The target was a bacterial polymerase nucleotidyl transferase domain-containing protein.

Target sequence: MPDILTIKNIVEPIARLYGVKRLYLFGSYAKGTADEKSDIDLLVEKGKPMSLLKLSGMRQMVEEALNISVDLVTTTGIEEEFQREIEGTEILLYEE

Starting nanobody, numbered sequentially along the chain: QWQLVESGGGLVQAGGSLRLSCTASGFTSPPAMIGWYRQTAGNEREWVAFIFRNGQTEYADSVKGRFTISRDNAKNTVYLQMNSLKPEDTAVYYCAAFGVPRSTRGEPYDYWGQGTPVTVSS

In silico complex, binder last:
Amino acid sequence: MPDILTIKNIVEPIARLYGVKRLYLFGSYAKGTADEKSDIDLLVEKGKPMSLLKLSGMRQMVEEALNISVDLVTTTGIEEEFQREIEGTEILLYEE
Amino acid sequence: QWQLVESGGGLVQAGGSLRLSCTASGFTSPPAMIGWYRQTAGNEREWVAFIFRNGQTEYADSVKGRFTISRDNAKNTVYLQMNSLKPEDTAVYYCAAFGVPRSTRGEPYDYWGQGTPVTVSS
């Protein structure tokens, strides 16, 4: 299992490539409760509109680089209850 | 076994240029991404420049316009051309590769070189 620094090191250049504004880690990896079966959960704040094709491409590139399943969620699609659930546990990985 | 070897580091005057090389051996197919990090004493490694399997490149803001990453597939070598060097570019430069093909089960997903020191004097 990669540590947070390793995840950060890998996702930063990818986030730059796709032009995102900010990228956060949340879920079990951010909370320190991840195991070998855990997905890496990423929250994307878009700077410019991104097509679903671009978002899928970004997710696939991160998955390929880490060899771990990745869930990629955007800030514009978050339910209020979900936002509160992750608030305070998310870790900033990248900011443009 | 995958191995990354850096070369080309050294001492250079501010405003000067250096070309770093990273030769990959043991690779059966290209990694998802390969590029450069740098580290100063007491600090975390910071990314510098990367080239992706699809040929696209990206640079950290601090080096954009001054550094150029390129790849020679025939030699399994990635280059970092560093121009207009500044004292703040002084660091140990590490080559790194991520997303190694699945035929290397049990192998690390991240590969790092040993580092090549670069010193830029004022």

All structures and binding effects described here were computed, and none was measured.

The binder mutation Gly99→Tyr, in CDR3, scored far below the starting design. Gly99 had made a backbone-to-backbone hydrogen bond with target Ala65, whereas the mutant could not be placed reliably on the target. Such a close backbone approach probably left no room for an aromatic ring.

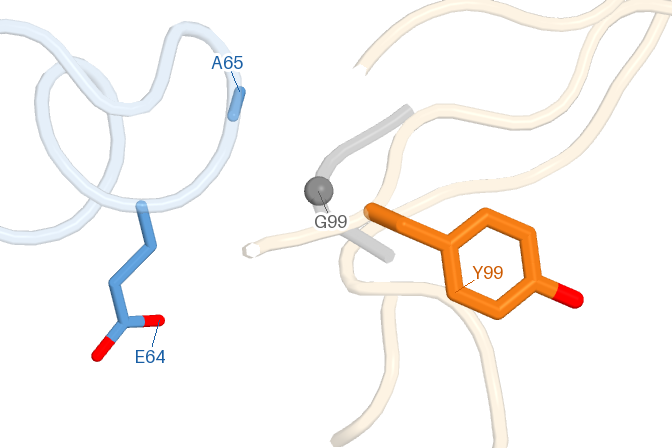
Gly99→Tyr near target Glu64 and Ala65, with the old residue in gray, the new one in orange and target residues in blue. Only one of the repeated predictions is pictured each time, with dashes for its possible hydrogen bonds; the text counts only contacts that most of the models share.

Ala32→Val, in CDR1, was predicted to stabilize the complex, and this mutant became the current lead. Alanine had rested against target Glu64 and Ala65. Valine kept only Glu64, and binder Met33 also lost its contact with Ala65, so the contacts did not explain the gain.

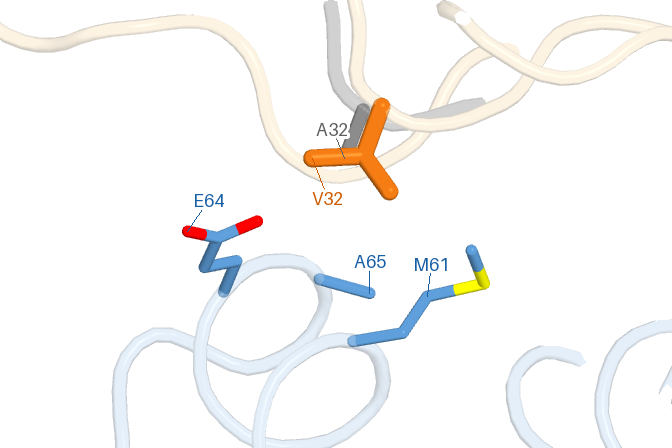
Ala32→Val with target Met61, Glu64 and Ala65.

In CDR2, Phe52→Ser scored below the current lead. The phenyl ring had covered a hydrophobic patch formed by target Pro13, Ile14, Leu17 and Met61, while the small, polar serine only grazed Met61. Binder Tyr109 picked up target Met1 and Ile68, apparently too little to make up for uncovering the patch.

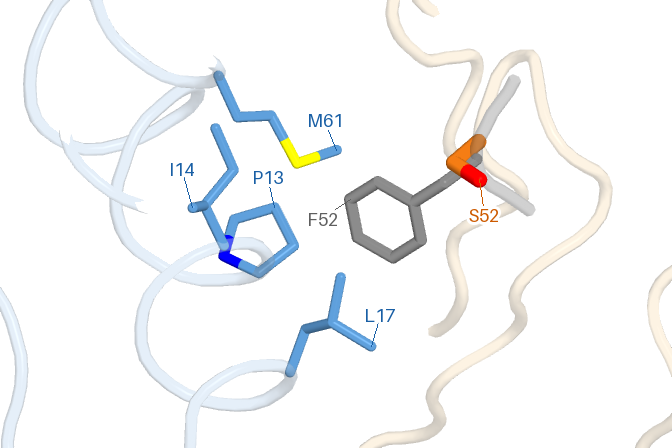
Phe52→Ser with target Pro13, Ile14, Leu17 and Met61.

Phe98→Ser, in CDR3, was predicted to destabilize the complex severely. Phe98 had leaned on target Ile10, and with serine no dependable binding mode emerged. This suggested that burying the isoleucine under a large nonpolar group helped anchor the loop.

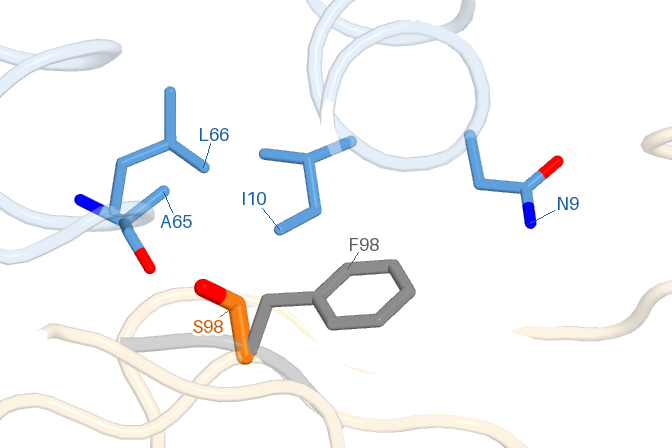
Phe98→Ser overlaid on the earlier design's pose, with target Asn9, Ile10, Ala65 and Leu66.

The CDR3 mutant Arg102→Lys scored about level with the current lead and was not kept. Arginine had lain against target Asn67, whereas lysine, also positively charged, made no lasting contact with the target. That particular contact therefore seemed dispensable.

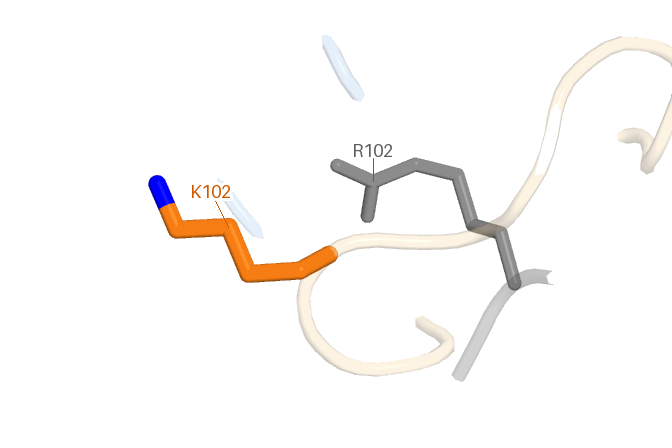
Arg102→Lys, with the old binder overlaid on the new pose and no target residue near enough to draw.

With Phe52→Met, the design fell far below the current lead. Methionine still reached target Leu17 and Met61 but gave up Pro13 and Ile14, while binder Tyr109 again gained target Met1 and Ile68. A flexible hydrophobic chain was apparently no substitute for the broad ring, although the contacts did not show why it fared worse than serine.

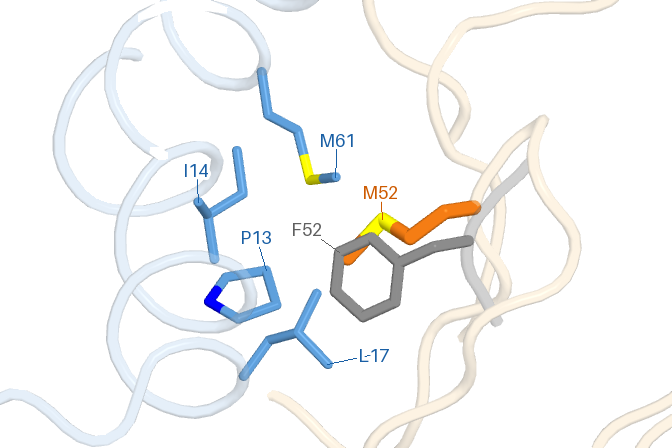
Phe52→Met beside target Pro13, Ile14, Leu17 and Met61.

A large destabilization was predicted for Gly99→Ile. In place of glycine's backbone hydrogen bond to target Ala65, there was no well-defined complex. Isoleucine branches right next to the backbone and would be hard to fit where two chains meet so closely.

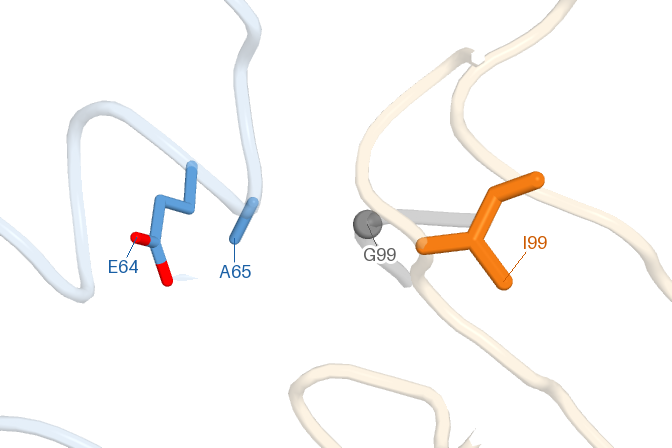
Gly99→Ile beside target Glu64 and Ala65.

Tyr109→Leu, in CDR3, left predicted stability essentially unchanged, so tyrosine stayed. In the current lead it had only brushed target Ala65 and Leu66, while leucine settled against Pro2 and Leu66. Closer nonpolar packing here brought no evident benefit.

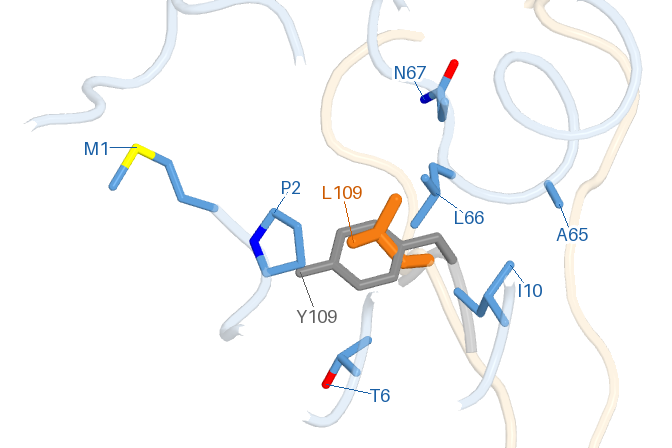
Tyr109→Leu among target Met1, Pro2, Thr6, Ile10, Ala65, Leu66 and Asn67.

Met33→Arg, in CDR1, scored far below the current lead. Methionine had nestled among target Ile10, Pro13 and Ile14, and the arginine mutant had no trustworthy placement. The likely problem was the cost of burying a charge against this nonpolar helix face.

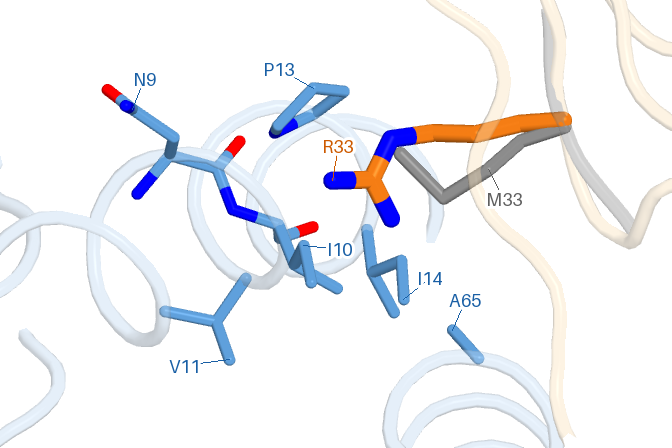
Met33→Arg overlaid on the earlier design's pose, with target residues including Ile10, Pro13 and Ile14.

Gly99→Met was predicted to destabilize the complex greatly. Glycine's backbone pairing with target Ala65 again gave way to an uncertain binding mode. Since methionine is unbranched and flexible, the trouble seemed to go beyond the shape of any one side chain.

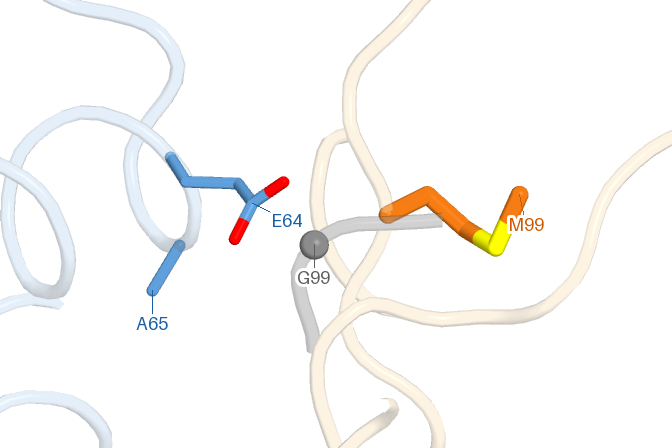
Gly99→Met next to target Glu64 and Ala65.

The Tyr109→Arg mutant scored about the same as the current lead and was not carried forward. Arginine traded tyrosine's faint contacts with target Ala65 and Leu66 for packing against Asn67. With aromatic, aliphatic and charged residues all scoring alike, this position looked permissive.

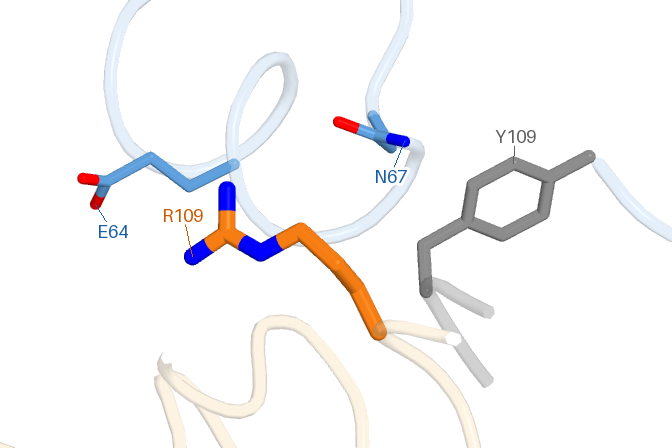
Tyr109→Arg near target Glu64 and Asn67, with the old binder overlaid on the new pose.

Met33→Phe scored below the current lead. The ring touched target Ile10, Pro13 and Ile14, just as methionine had. Elsewhere, binder Trp47 lost target Pro13, while binder Phe98 and Tyr109 gained target Asn9 and Met1, respectively. The rigid ring may have nudged the interface out of a fit that the more pliable methionine allowed.

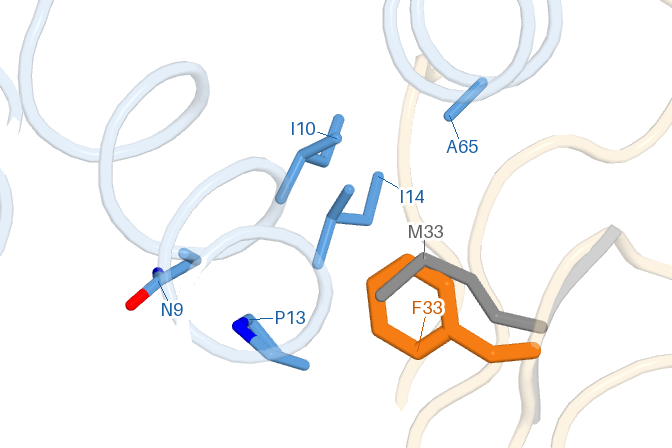
Met33→Phe with target Asn9, Ile10, Pro13, Ile14 and Ala65.

Glu58→Val, in CDR2, scored above the current lead and replaced it, with Val32 retained. Glutamate had packed against target Arg16 and Leu17 and formed a salt bridge with Arg16. Valine gave up the bridge, kept both packing contacts and added target Pro13. Extending the nonpolar surface was plausibly worth more than the ion pair, perhaps because binder Asp61 could also pair with Arg16.

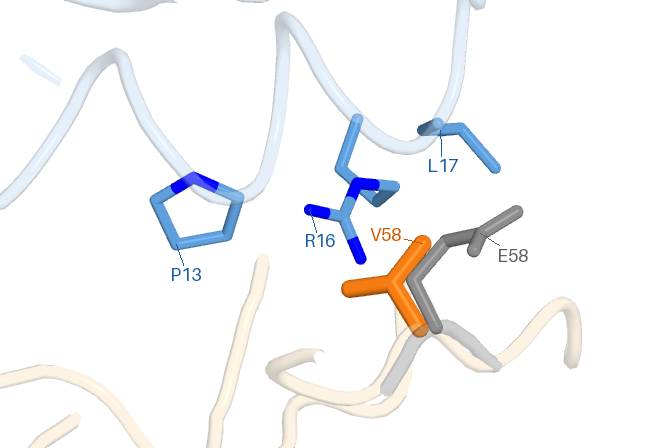
Glu58→Val with target Pro13, Arg16 and Leu17.

Gly99→Ala was predicted to be strongly destabilizing. In the current lead, glycine only skimmed target Glu64 and Ala65, yet adding a single methyl group left the binder without a reliable position. The earlier hydrogen bond was thus unlikely to be the whole story, and CDR3 may have needed a backbone conformation that only glycine adopts easily.

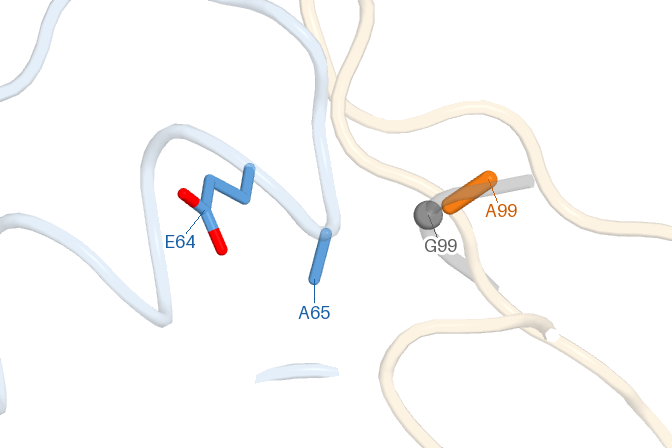
Gly99→Ala overlaid on the earlier design's pose, beside target Glu64 and Ala65.

Val32→Leu was predicted to stabilize the complex and joined Val58 in the current lead. Where valine had contacted only target Glu64, the longer leucine reached Met61, Glu64 and Ala65, probably filling the space along that helix better. Binder Tyr37 also gained a hydrogen bond to target Glu12, and binder Phe98 and Tyr109 gained target Asn9 and Met1, respectively, though binder Trp47 lost target Pro13.

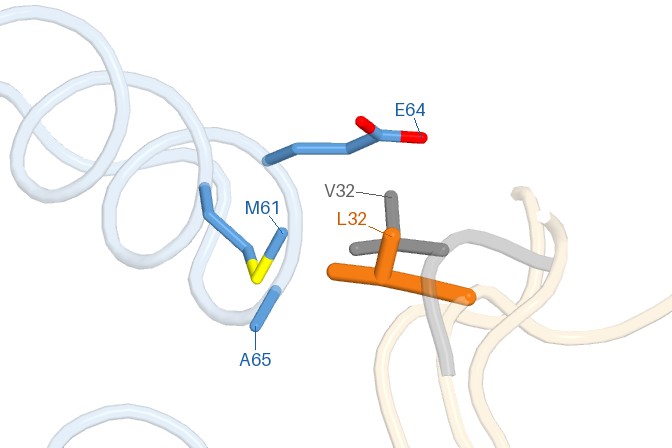
Val32→Leu beside target Met61, Glu64 and Ala65.

The Arg102→Leu mutant scored far below the current lead. Arginine had made only glancing contact with target Leu66 and Asn67, too little to explain why leucine yielded no convincing complex. Given that lysine was tolerated in an earlier lead, the loop may have depended on a positive or at least hydrophilic residue here.

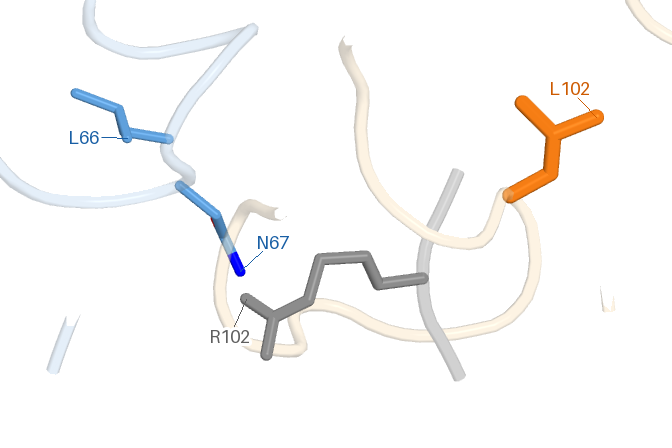
Arg102→Leu overlaid on the earlier design's pose, near target Leu66 and Asn67.

For Asp110→Glu, in CDR3, the prediction was a large destabilization. Both acids just grazed target Thr6, but the mutant lost the hydrogen bond from binder Tyr37 to target Glu12 and the packing of binder Phe98 against target Asn9. Binder Lys64 also moved away from the like charge of target Arg16, which did not rescue it. The extra methylene may have acted indirectly, by changing how the binder sat.

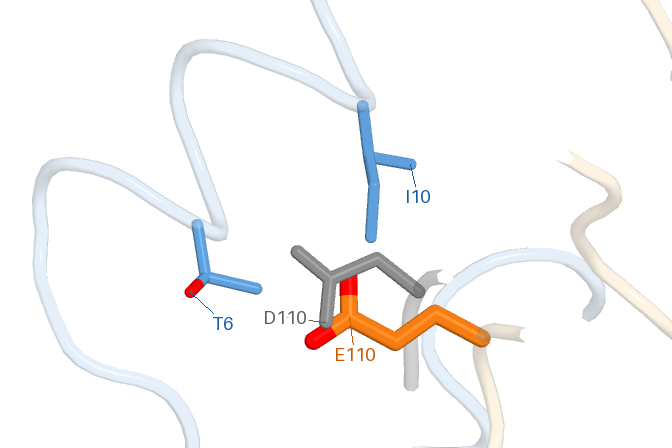
Asp110→Glu with target Thr6 and Ile10.

The best design overall carried Ala32→Leu/Glu58→Val, with position 32 reached by way of valine. It scored far above the starting nanobody, and its interface was predicted with confidence.

Final sequence: QWQLVESGGGLVQAGGSLRLSCTASGFTSPPLMIGWYRQTAGNEREWVAFIFRNGQTVYADSVKGRFTISRDNAKNTVYLQMNSLKPEDTAVYYCAAFGVPRSTRGEPYDYWGQGTPVTVSS

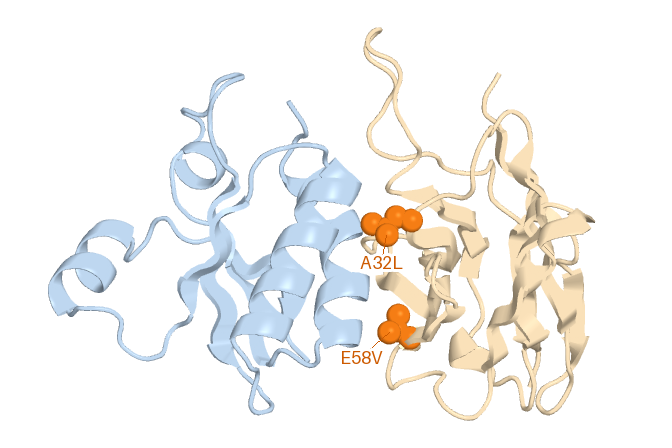
The whole final complex, with the target in pale blue, the binder in pale orange and the side chains from Ala32→Leu/Glu58→Val as orange spheres.

Taken together, the predictions favored well-fitted nonpolar side chains over the target's helical surface at Ile10, Pro13, Ile14, Leu17, Met61 and Ala65. On the binder, that meant phenylalanine at 52 and 98, flexible methionine at 33, leucine at 32 and valine at 58. Polar contacts bordered this core, including binder Tyr37 with target Asn9 and Glu12, binder Arg53 with target Glu64, and binder Asp61 with target Arg16, although those binder residues were never mutated.

In CDR3, the predictions also favored glycine at 99, a positive residue at 102 and aspartate at 110, however little they touched the target, while 109 accepted varied chemistry. The changes to avoid were a side chain at 99, loss of the ring at 52 or 98, arginine or phenylalanine at 33, leucine at 102 and a longer acid at 110.